# Interface edits in a minibinder against phosphoglycerate mutase

The target was phosphoglycerate mutase from Candidatus Giovannonibacteria.

Target sequence: MKFILVRHCETDWNREWRLQGHTDTNLSERGWIEADELAQKLKPLGIKKIVSSDLKRSRETASAVKKYVNVPIIYDPRLRECNFGSLEGKRRSEVSATYIPSSFDMEGLWHGSYFNYDFTQYGGESRDTVLRRHLSLLDELLKNDSPEPTLLIGHGTGLNTLLSHLKKSRIQRGEYAEIEYN

Starting binder sequence: ESLFEEFARLVRQAPKVDPNELIELARRIADEAPGERSEAKRIVRTIMRFERDFPFADMDDLMAELLEALS

Structure prediction before any mutation:
């Protein structure tokens, strides 16, 4: 089954480099422009159905896409971002100092992966929980013979966790990826 | 330390550095040291590939912002 994957467009917290997770932020002014441009890129792809995260920034992105891709939209919380728990709203630089306290030297490189994270100590989600809910949605859409291609509108950590598991390249905001899931 | 040297040093610390500080340095390189743009872009692409395994997709977004600022 063919899926097309996109991330929601820019929010004000993206501009401030803050973790968002399940916090229900809105698209920025630039995010609405980005969403219109993304929707134009998606228009020629023959999309038959949209499934979107129910978080506001994803719903807003989906509404912009619908102007150019007039197909049914279903909102599903399984496409939500990773829940970062009590880290939500913190700046990325603050979280890096706290979450990954490493012997990383001043000139060293950060190491991490979409394979090995766990925010449950902060009241958030583990990587396995995020992955399982994304796969659960794909398995359901496959089982129900969802119209293809189906567009999935999700979030950075969530979709890139799925893509890493499928051994596919990560997607950046404003881009789309095509995958075959069977 | 030169503007380029400061940028290169801070890019290696990107997870701990305020991303807007890095973006501002990139803009300053584009304005004040345009001959360094190509090498600065190369450093961003090279070093931040290692950081892309960090669990926050904002590192990919930061790389895109830095390359744009250096353009």
């Amino acid at each position: 089954m063919k899926f097309i994957l996109v991330r929601h467009c820019e929010t004000d917290w993206n501009r401030e480099w803050r973790l968002q997770g399940h916090t229900d932020t809105n698209l920025s002014e630039r995010g609405w422009i980005e969403a219109d441009e993304l929707a134009q890129k998606l228009k020629p792809l023959g999309i038959k159905k949209i499934v979107s995260s129910d978080l506001k920034r994803s719903r807003e992105t989906a509404s912009a896409v619908k102007k150019y891709v007039n197909v049914p939209i279903i909102y599903d919380p399984r496409l939500r971002e990773c829940n970062f728990g009590s880290l939500e709203g913190k700046r990325r630089s603050e979280v890096s100092a706290t979450y990954i306290p490493s012997s990383f030297d001043m000139e060293g490189l950060w190491h991490g992966s979409y394979f090995n994270y766990d925010f449950t100590q902060y009241g958030g989600e583990s990587r396995d929980t995020v992955l399982r809910r994304h796969l659960s949605l794909l398995d359901e859409l496959l089982k129900n013979d969802s119209p293809e291609p189906t567009l999935l509108i999700g979030h950075g950590t969530g979709l890139n966790t799925l893509l890493s598991h499928l051994k596919k390249s990560r997607i950046q905001r404003g881009e789309y990826a095509e995958i075959e899931y069977n | 330390e030169s503007l380029f040297e400061e940028f290169a040093r801070l890019v290696r610390q990107a997870p701990k550095v305020d991303p807007n500080e890095l973006i501002e340095l990139a803009r300053r390189i584009a304005d004040e040291a345009p001959g360094e743009r190509s090498e600065a872009k190369r450093i961003v692409r090279t070093i931040m590939r290692f950081e892309r395994d960090f669990p926050f997709a904002d590192m990919d977004d930061l790389m895109a912002e830095l390359l744009e600022a250096l353009s």

All structures and binding effects described here were predicted by computation rather than measured at the bench.

## The 51–56 loop, its flanking helices and helix 1

Round 1 flagged D53A/D58L for a predicted loss of affinity, and the starting design remained the current lead. Binder Asp58, in helix 4, had lain against target Trp17 and formed a salt bridge with target Arg92, whereas binder Asp53 had only grazed the target. The variant could not be placed reliably, but removal of that charge pair seemed the likelier cause.

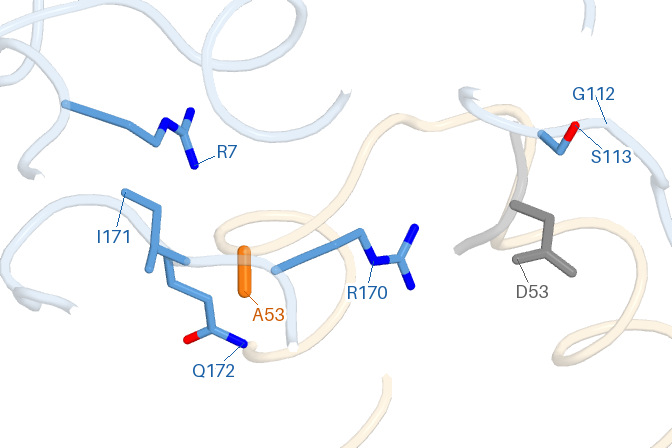
D53A, with the variant laid onto the earlier pose, showing the old side chain in gray, the new in orange, and target residues including Ser113 and Arg170 in blue. Each close-up shows one of several predicted models, with close polar atoms joined by dashes; only those that persist from model to model count as bonds in the text.

In round 2, the P15N/I47L form was predicted to grip the target about as tightly as the current lead and was not kept. In helix 1, binder position 15 exchanged a backbone hydrogen bond with target Ser96 for one with Arg92. Binder Leu47, in helix 3, only brushed target Met106, so little new packing resulted.

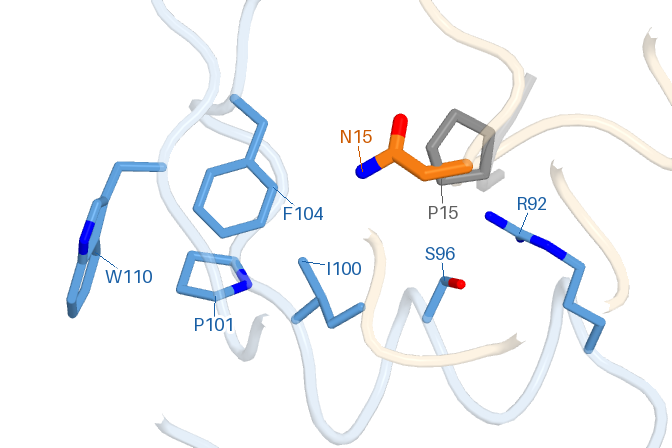
P15N near target Arg92, Ser96 and Phe104.

With P15L/A57M in round 3, predicted binding improved, and the variant became the current lead. Binder Leu15 kept the backbone bond to target Ser96 and added nonpolar contact with Phe104 and Met106, which neither proline nor asparagine had offered. Binder position 57 left target Gly156 for Arg92 and Ser96. The whole binder also shifted, and neither edit could be credited alone.

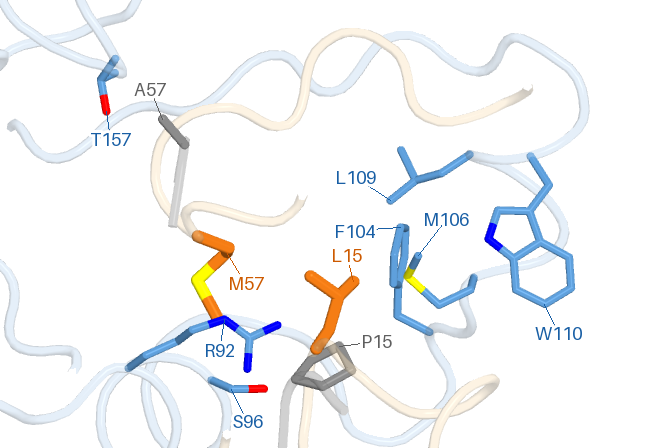
P15L/A57M near target Arg92, Ser96, Phe104 and Met106.

## The surfaces around target Trp17 and Met106

In round 4, N20Y/L62A strongly disfavored modelled binding and was dropped. Binder Asn20, in helix 2, had hydrogen-bonded to target Trp17, and binder Leu62, in helix 4, had rested against the same residue. No dependable complex emerged, but alanine was plausibly too short to cover the indole ring as leucine had.

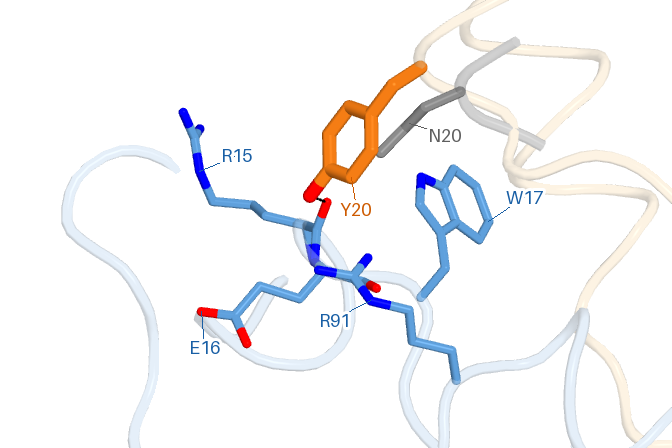
N20Y near target Glu16 and Trp17.

What I47V/M59Y did to predicted binding in round 5 was essentially nothing, and the current lead stood. Binder Ile47 had contacted target Trp110, and binder Met59, in helix 4, had contacted target Met106. Neither replacement held a steady contact, suggesting that these interactions contributed little.

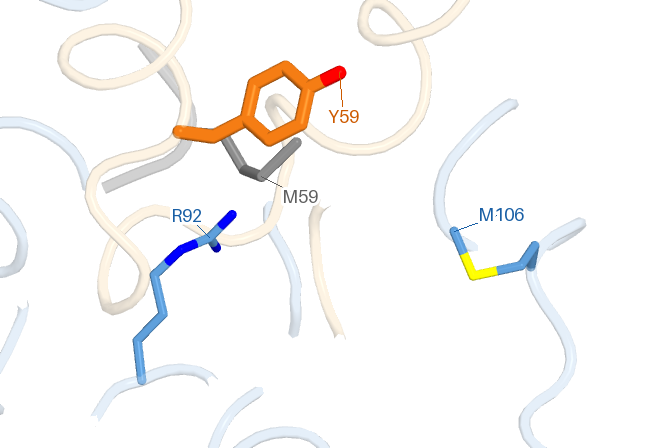
M59Y near target Arg92 and Met106.

When I47V/E51F was applied in round 6, computed binding stayed flat, so neither edit was retained. Binder Val47 again gave up target Trp110. In the binder's loop, Phe51 traded glutamate's faint contact with target Arg170 for packing against Met106. A small gain may have offset a small loss, or both may have been unimportant.

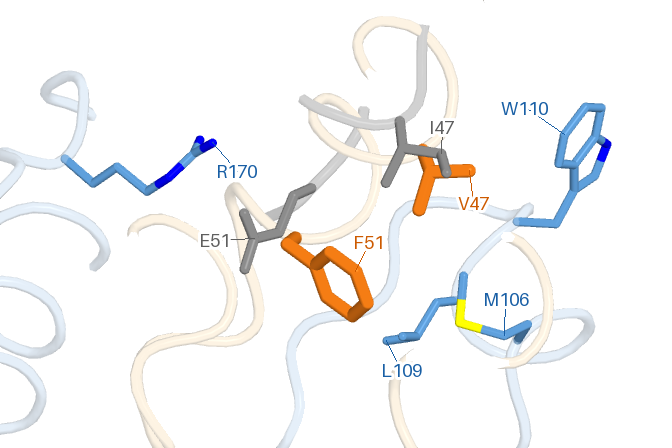
I47V/E51F near target Met106, Trp110 and Arg170.

Round 7 flagged M48D/E65Q for a large predicted loss of affinity, and the pair was discarded. Binder Met48 had only skimmed target Gln172, while binder Glu65 had lain against target Trp17. The variant had no reliable placement, and the old contacts did not explain so large a loss. Aspartate is a poor helix former and may have unsettled helix 3.

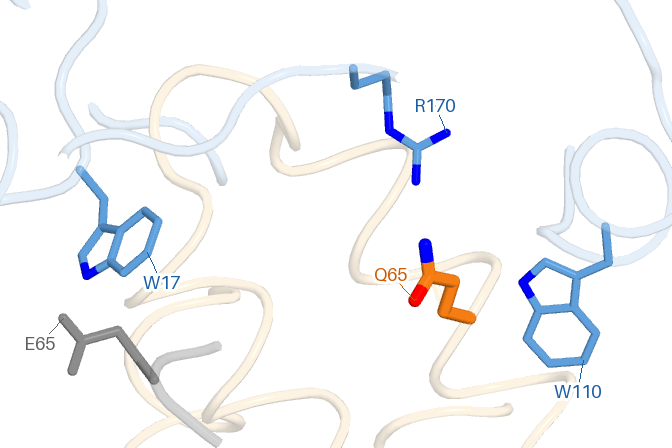
E65Q, with the variant laid onto the earlier pose, shown with target Trp17, Trp110 and Arg170.

In round 8, the F50K/L62K form was predicted to hold the target far less tightly and was rejected. Binder Phe50, in helix 3, had met target Trp110, and binder Leu62 had met target Trp17. With charged lysines replacing these hydrophobic side chains, no trustworthy complex was obtained. As in round 4, the loss accompanied removal of Leu62, although neither round isolated it.

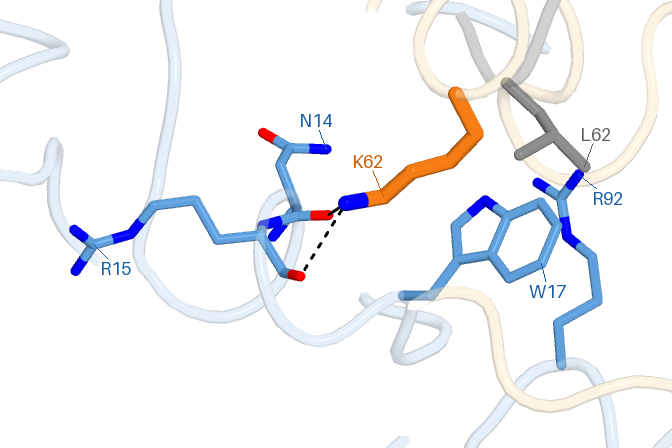
L62K near target Asn14, Trp17 and Arg92.

## The 51–56 loop and the start of helix 4

With A14W/D53I in round 9, predicted binding held steady, leaving the current lead in place. Binder Trp14 kept its backbone bond to target Arg92 and added packing there and on Met106. Binder Ile53 reached target Leu109 but surrendered contact with Tyr114, a salt bridge with Arg127 and a hydrogen bond with Ser164. New packing may have balanced the lost polar interactions.

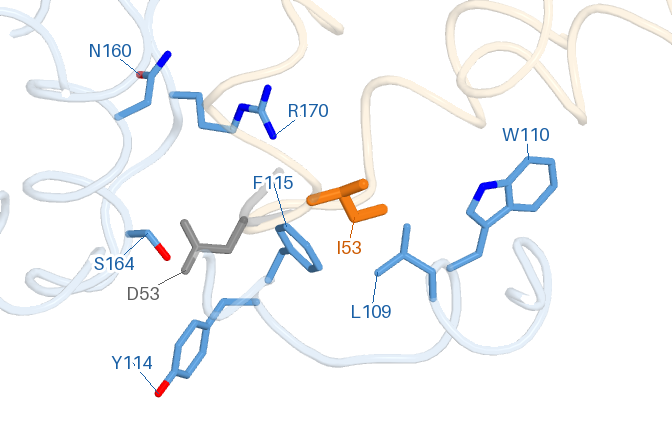
D53I near target Leu109, Tyr114 and Ser164.

In round 10, E51I/M57A strongly favored modelled binding, and this variant became the current lead. Where glutamate had scarcely reached the target, binder Ile51 settled against target Leu109 and made a backbone hydrogen bond with Arg170. The restored binder Ala57 returned from target Arg92 and Ser96 to Gly156. Binder Phe54 gained a backbone bond to target Arg170, and binder Pro55 met target Phe115 and Tyr117. Together, the edits appeared to seat the loop more closely.

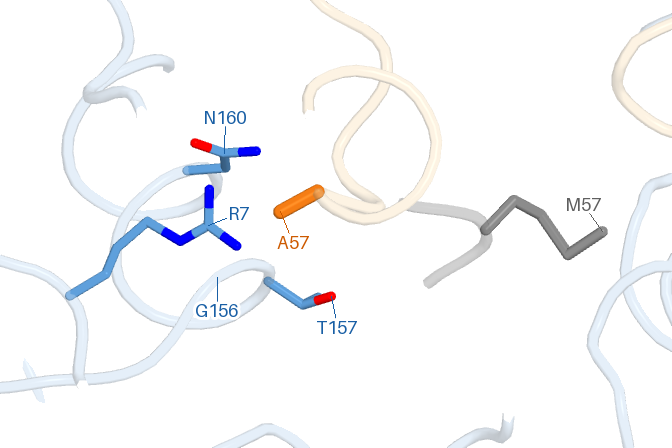
M57A, with the old binder laid onto the new pose, near target Gly156 and Thr157.

The predicted effect of I23V/D60T in round 11 was to reduce binding sharply, so the current lead was unchanged. Binder Ile23, in helix 2, had leaned on target Trp17, while binder Asp60 had formed a hydrogen bond with target Asn160 and a salt bridge with Arg170. The variant's position was uncertain. Valine's shorter reach, threonine's lack of charge or both could have been responsible.

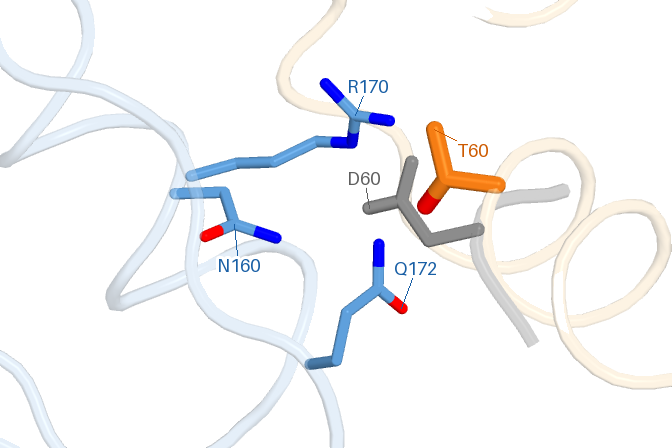
D60T near target Asn160, Arg170 and Gln172.

When Q13L/D53W was applied in round 12, computed binding fell steeply, and the edits were set aside. Binder position 13 lost only a marginal contact, and the formerly peripheral position 53 spread across target Leu109, Gly112, Ser113 and Tyr114. Binder Phe4 gained contacts too. However, binder Ala14 and Leu15 lost their backbone bonds to target Arg92, and binder Ile51 left target Leu109. The added bulk may have displaced more valuable interactions.

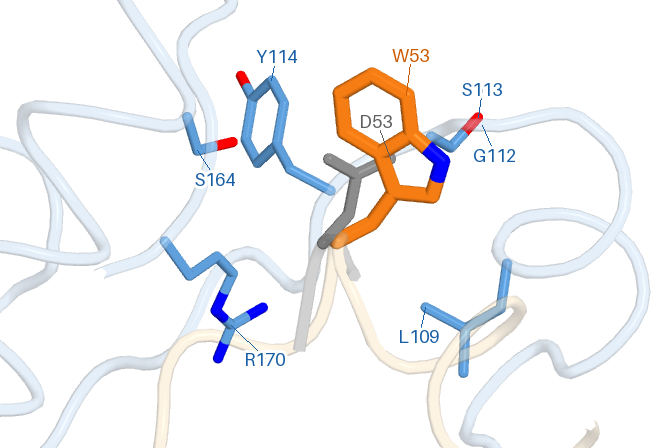
D53W near target Leu109, Gly112, Ser113 and Tyr114.

In round 13, the D58Y/D60Q form was expected to grip far less tightly than the current lead and was not adopted. Binder Tyr58 still touched target Trp17 and Arg92, and binder Gln60 still touched target Arg170, but the salt bridges were gone. Backbone bonds from binder Ala14 and Phe54 to those arginines also disappeared. Consistent with rounds 1 and 11, neutral side chains seemed poor substitutes for these carboxylates.

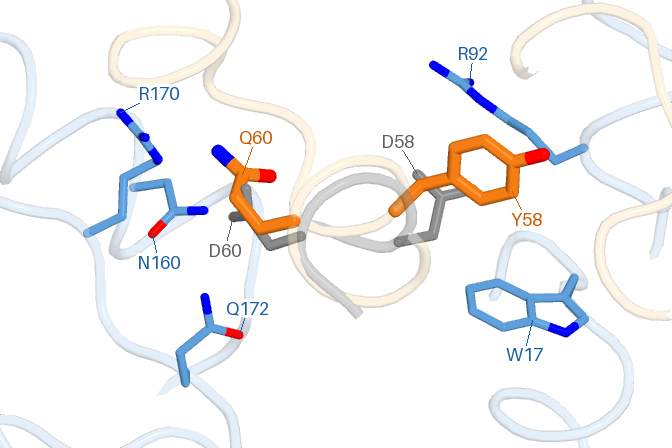
D58Y/D60Q near target Trp17, Arg92, Asn160 and Arg170.

With I47D/F54A in round 14, predicted binding weakened greatly, and the variant was dropped. Binder Phe54 had nestled against target Phe104 and Leu109 with a backbone bond to Arg170, whereas alanine made only glancing contacts. Binder Asp47 lost target Trp110, and the binder shifted, undoing the contacts of its Ile51. Because valine at 47 had shed the same contact harmlessly, the missing aromatic ring was a likely cause, though a new charge in helix 3 could also have mattered.

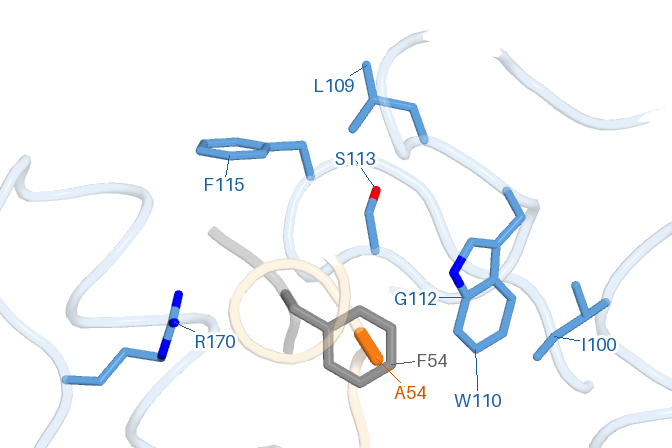
F54A near target Leu109, Trp110 and Arg170.

## Helix 2 and the surfaces near target Trp17 and Gly156

In round 15, N20F/F50K favored modelled binding, and the variant became the current lead. Binder Phe20 replaced asparagine's hydrogen bond to target Trp17 with packing on Glu16 and Trp17. Binder Lys50 only grazed target Leu109 and Trp110, giving up phenylalanine's fuller contact with the latter. The new aromatic contact was the more plausible source of the gain, though it was not isolated. Tolerance of Lys50 and of a ring at position 20 further implicated binder Leu62 in rounds 4 and 8.

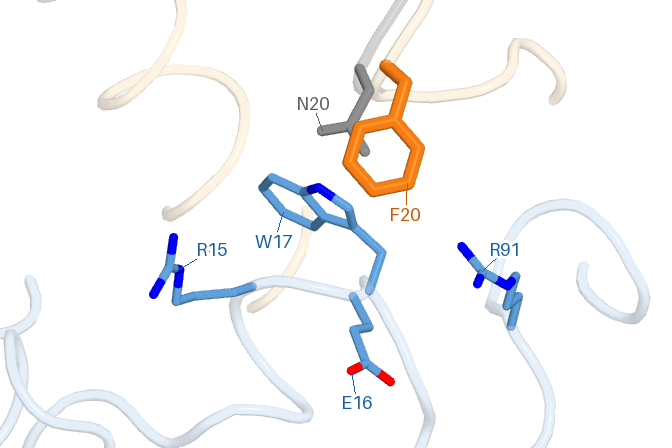
N20F near target Glu16 and Trp17.

What D18H/A57E did to predicted binding in round 16 was to reduce it severely, and the current lead was retained. Binder loop position 18 brushed target Ser93 both before and after. Binder Glu57 stayed on target Gly156 and gained hydrogen bonds and a salt bridge with target Arg7, but approached the like-charged target Glu81. Binder Pro55 also lost target Phe115. Repulsion and the cost of burying a larger, charged group probably outweighed the new bonds.

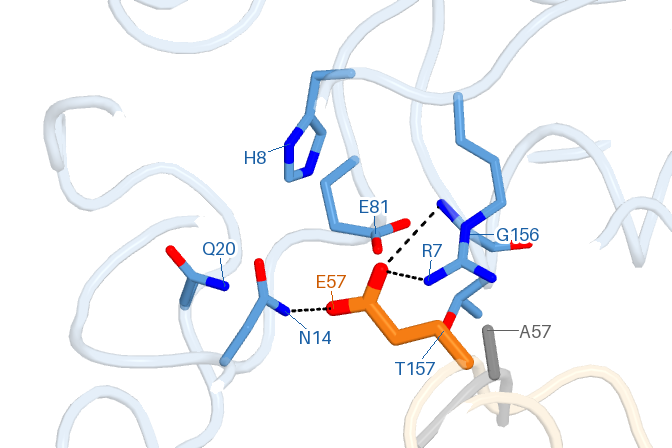
A57E near target Arg7, Asn14, Glu81 and Gly156.

## The interface as a whole

The best design came from round 15. It carried P15L/N20F/F50K/E51I and was predicted to bind far better than the start, with a confidently modelled interface.

Final binder sequence: ESLFEEFARLVRQALKVDPFELIELARRIADEAPGERSEAKRIVRTIMRKIRDFPFADMDDLMAELLEALS

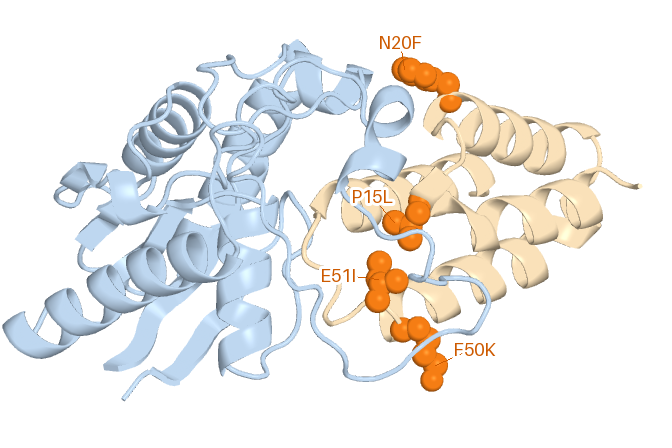
The final complex, with the target in pale blue, the binder in pale orange, and side chains that differ from the start as orange spheres.

The predictions favored hydrophobic cover for target Trp17, supplied by binder Pro19, Phe20, Ile23 and Leu62. They also favored binder Leu15 against target Ile100, Phe104 and Met106, and a largely nonpolar loop. In that loop, binder Ile51 and Phe54 made backbone bonds to target Arg170, while binder Phe54, Pro55 and Phe56 met the target's aromatic residues. Acidic side chains were preferred at binder positions 58 and 60, opposite target Arg92 and Arg170. Binder Asp61 similarly paired with target Arg7 and Arg173, although it, like binder Phe56, was never varied. Binder position 57 fared best as a small alanine against target Gly156.

Because edits came in pairs, these individual preferences remained inferences. On that basis, the predictions favored avoiding a short or charged residue at binder position 62, neutral residues at 58 and 60, loss of the ring at 54, tryptophan at 53 and glutamate at 57, even where the replacement added contacts of its own.